# Fitting a helical minibinder to coatomer subunit zeta

A surface that mixes exposed hydrophobic side chains with acids and bases poses a double problem: a binder must cover the nonpolar patches while giving nearby charges suitable neighbors. This site on coatomer subunit zeta from Chlamydomonadales was such a surface, built from helices, strands and loops.

Target sequence: MDAGRIHCFLVSTRGGDVIYERFFDRFTELEKAEIRAAFSTASNNVRMPVNQEQDFIAPYKLTRFAFIPVADTVFYLLGSGEYDEVGLVEVLRVIIQVLKDVLGKVPSPGLMLDKYSKVALVVDEVINEGLLEAVDKEAIKKGIKGKAAWE

Starting 71-residue minibinder: SEERVRMVEGGLEEEYRELAEDVKRMSPEQARRRVERAVAHYERLVETSDNPELRELFREIRERVRRRYLS

Here is the predicted structure of the unmutated complex.
Amino acid sequence: MDAGRIHCFLVSTRGGDVIYERFFDRFTELEKAEIRAAFSTASNNVRMPVNQEQDFIAPYKLTRFAFIPVADTVFYLLGSGEYDEVGLVEVLRVIIQVLKDVLGKVPSPGLMLDKYSKVALVVDEVINEGLLEAVDKEAIKKGIKGKAAWE
Amino acid sequence: SEERVRMVEGGLEEEYRELAEDVKRMSPEQARRRVERAVAHYERLVETSDNPELRELFREIRERVRRRYLS
């Protein structure tokens, strides 16, 4: 039984411009491009509400991914094995909520780029080497405070 | 992508200014720990970024912090 892995986390604008991305496997540049394209194609094929953080699911080869619009951004998470659709959505919602708390407001493209190192730290605290490290919001925020480059 | 890099760079410059202000208000022991956390954080960003331009920005700020506070 494959215990599962998280393969990619990505945030883009609704227009498809990448804001933040992490690949947790050794993908070739072609494979990364295919993943980005699959994310964009899936989100362009659905109506994503502007005032609701509705989750969506799509297949990708023998795996699957979830995506959630947050204001002018879209958050994506690709996973396999025991990281099924429900699990991927739960991880995305944890990351989104922690980011709202750490950034002090709803993530936007400009805010995330301006606070890029905070975004990276949140993601690293939740996902370590493609495995879920922490899922408790308060534990994540406490871990970040011990590692943050800011006060 | 070029605009993205510029925006990330601007945020890093702000972080660097904040670090400088934090260090002024700290004991030498507190300042060293704060600086070491910053260096470790930027090292992690270098290790985990897929974008070579962003990796270079993270290397640059890591070295800038090291030179100013740890040399």
């Amino acid at each position: 039984m494959d215990a599962g892995r998280i393969h990619c986390f990505l945030v883009s604008t609704r227009g498809g411009d990448v804001i933040y991305e992490r690949f947790f496997d050794r993908f070739t540049e072609l494979e990364k491009a295919e993943i980005r394209a699959a994310f964009s194609t899936a989100s362009n094929n659905v109506r994503m509400p502007v005032n609701q953080e509705q989750d969506f699911i799509a297949p990708y080869k023998l795996t699957r991914f979830a995506f959630i619009p947050v204001a002018d951004t879209v958050f994506y998470l690709l996973g396999s094995g025991e990281y099924d659709e429900v699990g991927l959505v739960e991880v995305l919602r944890v990351i989104i909520q922690v980011l709202k708390d750490v950034l002090g407001k709803v993530p936007s493209p400009g805010l995330m780029l301006d606070k890029y190192s905070k975004v990276a730290l949140v993601v690293d605290e939740v996902i370590n080497e493609g495995l879920l490290e922490a899922v408790d919001k308060e534990a994540i925020k406490k871990g970040i405070k011990g590692k943050a480059a800011w006060e | 992508s070029e605009e993205r890099v510029r925006m990330v760079e601007g945020g890093l410059e702000e972080e660097y200014r904040e670090l400088a202000e934090d260090v002024k208000r700290m004991s030498p022991e507190q300042a060293r720990r704060r600086v070491e956390r910053a260096v470790a954080h930027y090292e992690r960003l270098v290790e985990t970024s897929d974008n070579p331009e962003l990796r270079e920005l993270f290397r640059e700020i890591r070295e800038r912090v090291r030179r100013r506070y740890l040399s």

All structures and binding changes described here were computed, and none was checked by experiment.

In the starting model, the binder's first helix lay against target Leu113 and Tyr116, its second ran past Ser117 and Ala149, and its third also touched Tyr116. Each mutant was made from the incumbent, the best design up to that point, and compared with it. Mutations always refer to the binder.

## 1. L45W

L45W, in the second helix, was predicted to diminish binding greatly. Leucine had rested against target Ser117, whereas tryptophan lay on Tyr116 and Ala120. Binder His41 stopped packing against Ser117, though it hydrogen-bonded to it, and binder Arg37 settled against target Gly146 and Lys147. The rigid indole may have been too bulky to let the helix sit well. The starting design remained the incumbent.

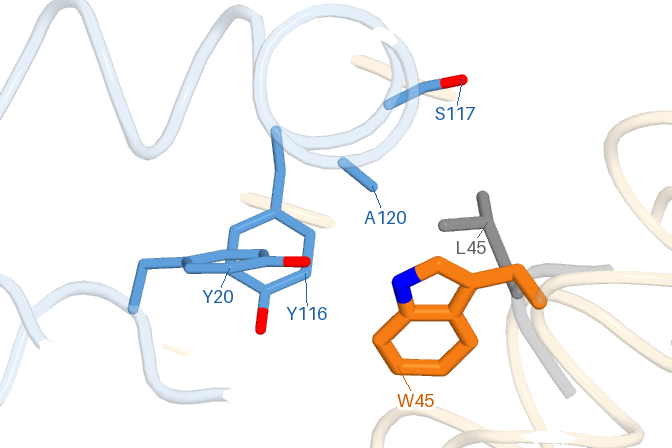
L45W near target Tyr116, Ser117 and Ala120, with the old side chain in gray, the new one in orange and target residues in blue. Dashes in these pictures mark polar contacts in a single prediction; a bond that most other predictions lack is treated as absent in the text.

## 2. R37K

With R37K, predicted affinity was essentially unchanged. This second-helix arginine had only grazed target Gly146, Lys147 and Ala148, and lysine likewise brushed the first two. Exchanging one flexible cation for another at the rim apparently mattered little, and the mutation was not kept.

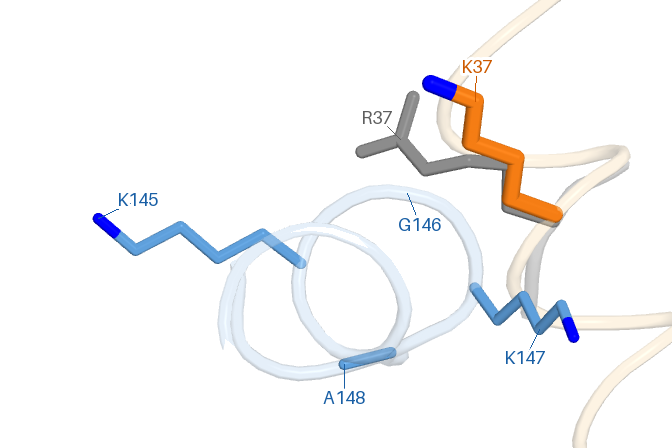
R37K beside target Gly146, Lys147 and Ala148.

## 3. M7V and H41L

Together, M7V and H41L were computed to be highly unfavorable. In the first helix, Met7 had covered target Gly110 and Leu113. In the second, His41 had hydrogen-bonded to the backbone of target Ser117 and nestled against Ser117, Leu121 and Ala149.

The mutant could not be placed reliably on the target and was discarded. Valine has less reach than methionine, and leucine's side chain cannot hydrogen-bond, so either change could have been responsible.

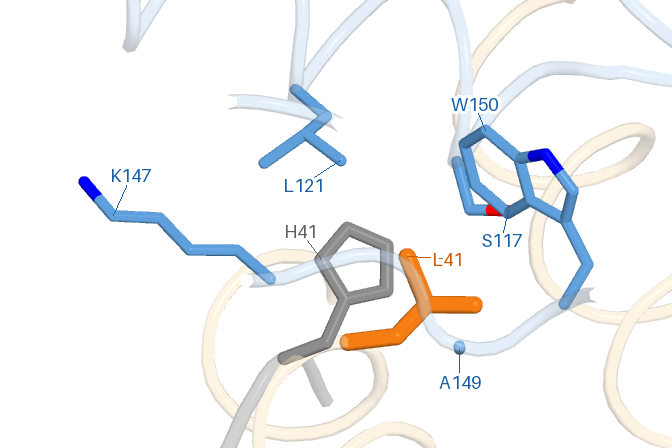
H41L near target Ser117, Leu121 and Ala149, with the mutant laid onto the earlier design's pose.

## 4. S49E

S49E, in the loop after the second helix, was predicted to boost binding. Serine had made no lasting contact with the target, but glutamate lay against Tyr116 and hydrogen-bonded to it. Its extra length probably bridged the gap, and a carboxylate is a good acceptor for a tyrosine hydroxyl. This mutant became the incumbent.

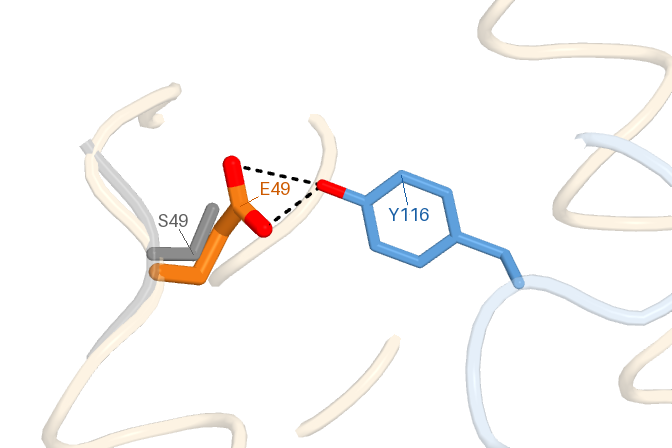
S49E beside target Tyr116.

## 5. E14Y and L45H

Predicted affinity fell sharply with E14Y and L45H. First-helix Glu14 had sat near the like charge of target Asp114, and tyrosine removed that pairing but merely skimmed Lys115. Histidine at position 45 kept leucine's contact with target Ser117 and added Ala120.

As with tryptophan, a rigid ring at 45 may have fitted poorly, although E14Y could also have contributed. Neither mutation was retained.

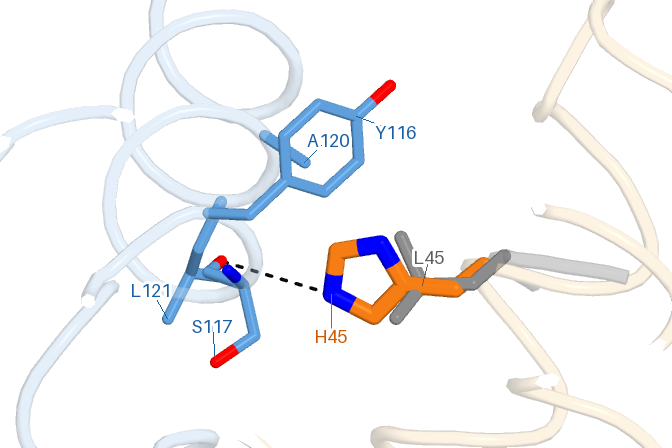
L45H among target Tyr116, Ser117, Ala120 and Leu121.

## 6. M7R and D50T

The mutant carrying M7R and D50T was predicted to bind better. Arg7 kept methionine's contact with target Leu113, also covered Gly110, and formed a salt bridge with Asp114. Arginine suits such a spot because its stem is nonpolar and its tip is positive. Nearby, binder Val8 regained contact with Leu113, and binder Glu14 no longer lay close to Asp114.

In the loop, Asp50 had formed a salt bridge with target Lys32 but also sat near the target's acidic Glu21 and Glu29. Neutral threonine gave up the bridge, hydrogen-bonded to Glu21 and packed against Phe23. Both changes plausibly eased repulsion, though their shares could not be separated. Both joined S49E in the new incumbent.

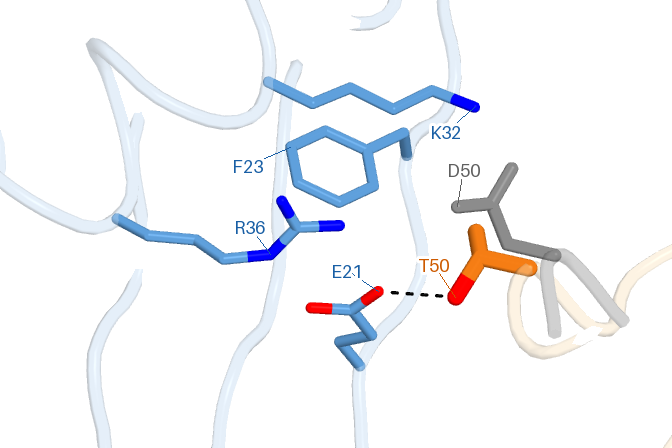
D50T near target Glu21, Phe23 and Lys32.

## 7. Q30E

Q30E left predicted binding about level. Neither glutamine nor glutamate at this second-helix position engaged the target, so the added charge had no evident partner. Binder Arg37 picked up contact with target Gly146, and binder Tyr42 with Ala149, without apparent benefit. The incumbent stood.

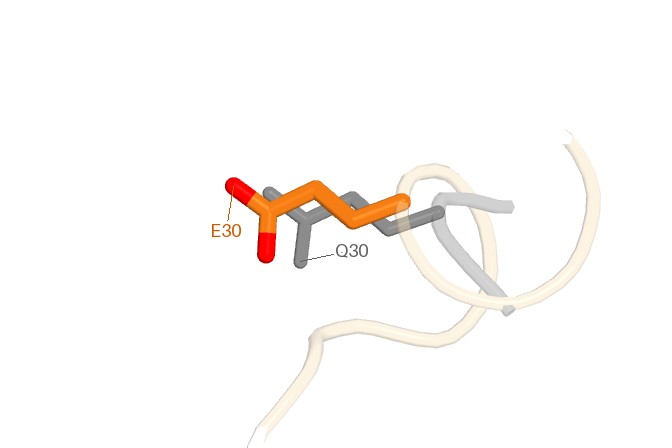
Q30E, with no target residue close enough to be drawn.

## 8. R34F and R37D

Combining R34F with R37D was predicted to diminish binding severely. In the second helix, Arg34 had hydrogen-bonded to the backbone of target Ala149 and lain against Ala149 and Glu151, while Arg37 had leaned on Lys147.

No dependable binding arrangement emerged, and the pair was dropped. Replacing two cations with an aromatic ring and an acid may have suited the target's acidic C-terminal end poorly, but neither mutation was tested alone.

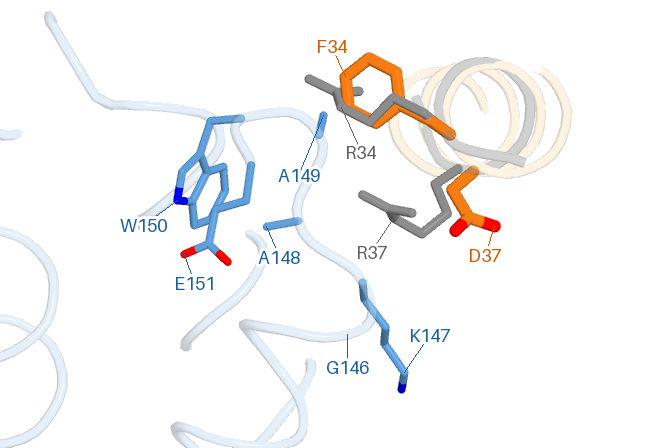
R34F and R37D along target Gly146 to Glu151, with the mutant laid onto the earlier design's pose.

## 9. E2A

E2A was computed to be neutral. At the start of the first helix, neither glutamate nor alanine made sustained contact with the target, which probably explains the indifference. Glu2 stayed.

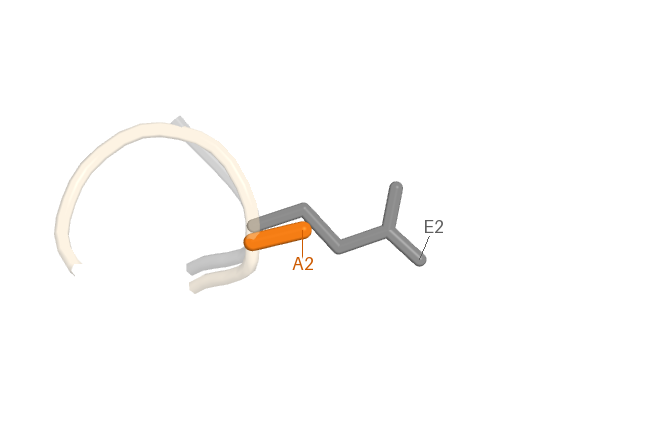
E2A, with no target residue near enough to show.

## 10. L54H

With L54H, in the third helix, predicted affinity fell. Histidine preserved leucine's packing on target Tyr116 and even added a hydrogen bond to it. Elsewhere, however, binder Arg4 lost its hydrogen bond to the backbone of target Ile19, binder Thr50 lost its bond to Glu21, and binder His41 no longer packed on Ser117.

Accommodating the polar ring may have nudged the binder enough to cost more than the new bond repaid. Leucine was kept.

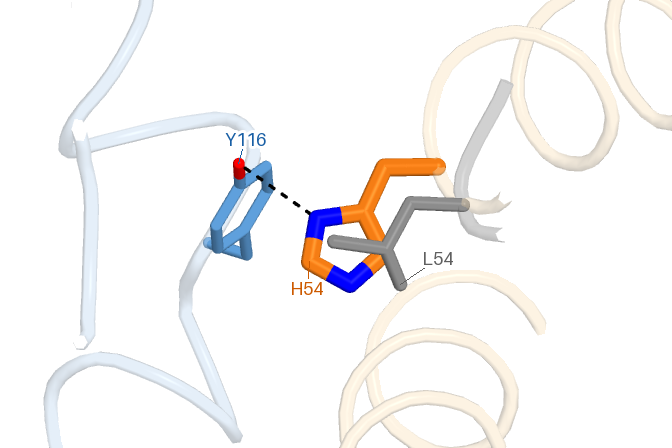
L54H beside target Tyr116.

## 11. E18W

Predicted affinity hardly moved with E18W. This first-helix glutamate had just brushed target Trp150, and the new tryptophan found no stable contact, while binder His41 lost its packing on Ala149. Placing one aromatic residue near another did not produce stacking, and the incumbent was unchanged.

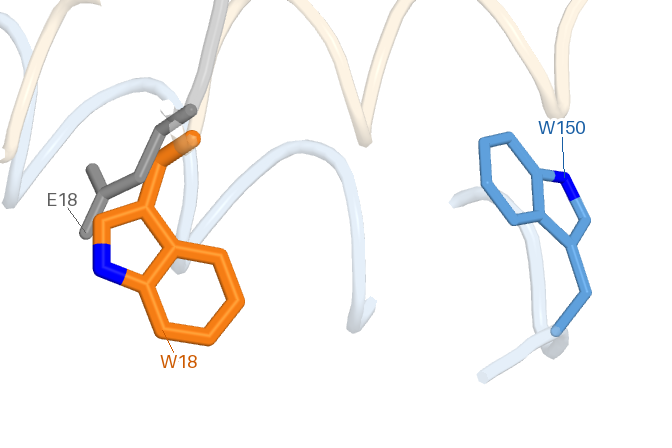
E18W near target Trp150.

## 12. H41F and L54H

The mutant with H41F and L54H was predicted to bind far worse. The binder adopted a different pose, in which Phe41 only glanced off target Val135 and His54 had no persistent partner. The original residues' contacts with target Ser117, Ala149 and Tyr116 were gone.

L54H alone had carried a smaller predicted penalty, suggesting that H41F added to the damage, perhaps because phenylalanine is larger than histidine and lacks its polar nitrogens. The mutant was set aside.

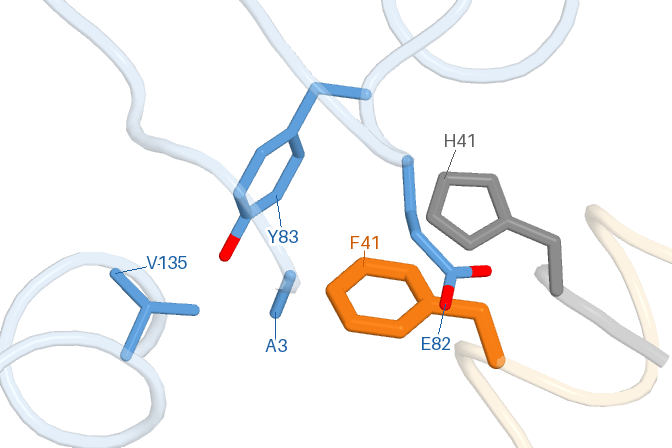
H41F near target Glu82, Tyr83 and Val135, with the old binder laid onto the new pose.

## 13. R37Q and A38V

R37Q with A38V made no appreciable difference to predicted binding. Gln37 rested on target Gly146, whereas arginine had rested on Lys147, and Val38 touched Ala149 as alanine had. Binder Arg34 lost its hydrogen bond to Ala149, and binder His41 its packing there. This edge of the interface seemed to tolerate modest rearrangement, but the pair was not adopted.

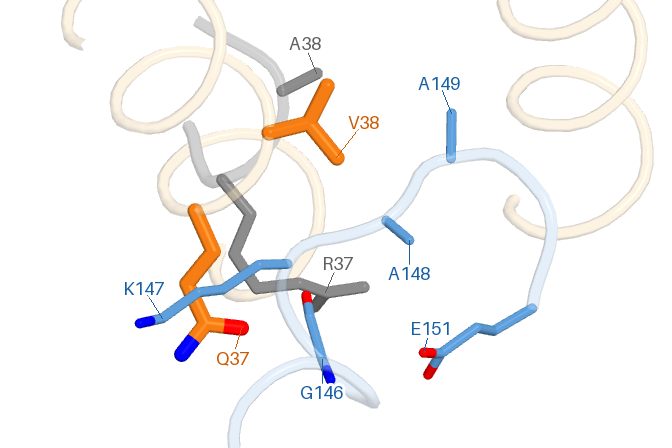
R37Q and A38V near target Gly146, Lys147 and Ala149.

## 14. Y16H and F58I

Y16H and F58I were jointly computed to be neutral. Position 16, in the first helix, had no regular target contact with either residue. In the third helix, isoleucine lost phenylalanine's packing on target Tyr116, and binder Leu54 lost its own, while binder Arg4 gained a hydrogen bond to that tyrosine.

The new bond may have compensated, or the third helix's packing may have mattered less than it appeared to. The incumbent stayed in place.

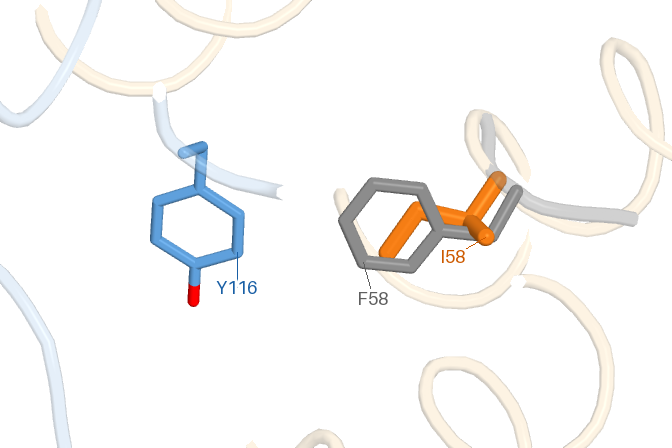
F58I near target Tyr116.

## 15. E29A and Q30E

With E29A and Q30E, predicted affinity held steady. Both positions lay early in the second helix and were out of regular contact with the target before and after. In effect, a negative charge moved one residue along the exposed surface. Neither change was carried forward.

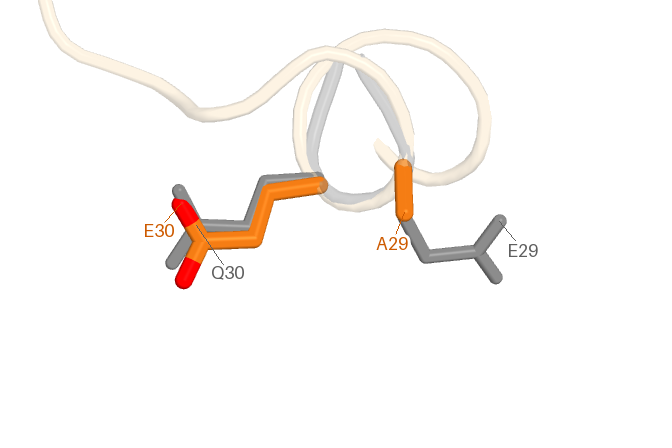
E29A and Q30E, with no target residue close enough to appear.

## 16. V39A and E60D

V39A and E60D were predicted to leave binding much as it was. They shortened side chains in the second and third helices, neither of which engaged the target in either form. Binder Arg7 gained packing on target Asp114, while binder Thr50 lost its packing on Phe23. The incumbent was retained.

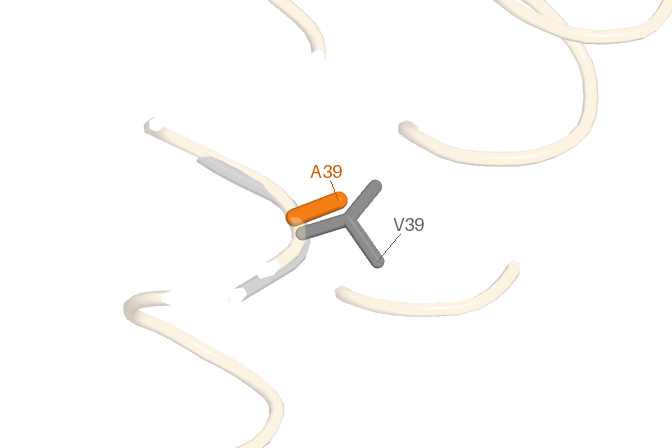
V39A, with no target residue near enough to be drawn.

## The resulting design

The best design came from mutant 6 and carried M7R, S49E and D50T. It was predicted to bind better than the starting design, and its interface was modelled with confidence.

Final sequence: SEERVRRVEGGLEEEYRELAEDVKRMSPEQARRRVERAVAHYERLVETETNPELRELFREIRERVRRRYLS

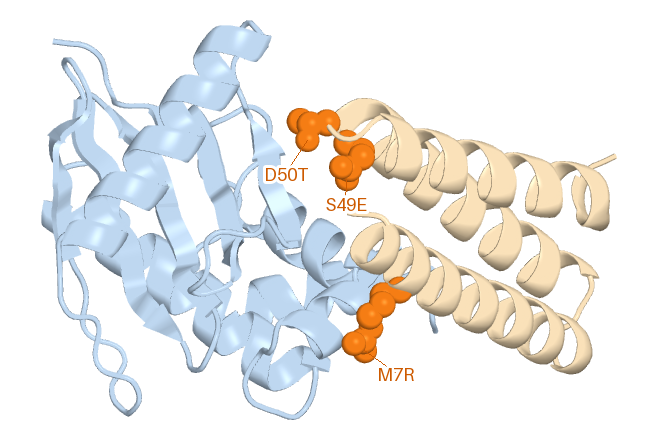
The final complex, with the target in pale blue, the binder in pale orange and the side chains that differ from the start as orange spheres.

## What the predictions favor at this site

The modelled interface centered on the target's helical stretch from Leu113 to Ser117. Binder Arg4, Arg7 and Val8 covered Leu113, while Val8, Leu54 and Phe58 surrounded Tyr116, and Glu15, His41 and Leu45 met Ser117. At the flanks, binder Arg34 and Ala38 lay on target Ala149, and binder Arg44 formed salt bridges with Asp124 and Glu129.

The predictions favored a long hydrogen-bond acceptor at binder position 49 to reach target Tyr116, the only gain traced to a single mutation. As a pair, they also favored a long cation at 7, facing target Asp114, and a small neutral hydroxyl side chain at 50, facing Glu21 and Phe23.

They argued for keeping leucine at 45 and 54, where the rings tried fared poorly despite making new contacts. They also supported keeping histidine at 41 and arginine at 34, although those were only replaced alongside other mutations. Position 37 tolerated lysine or glutamine, and changes away from the interface offered no predicted gain. The changes to avoid were bulky rings at 45, a polar ring at 54, hydrophobic replacements for His41, and removing both positive charges that faced the target's C-terminal tail.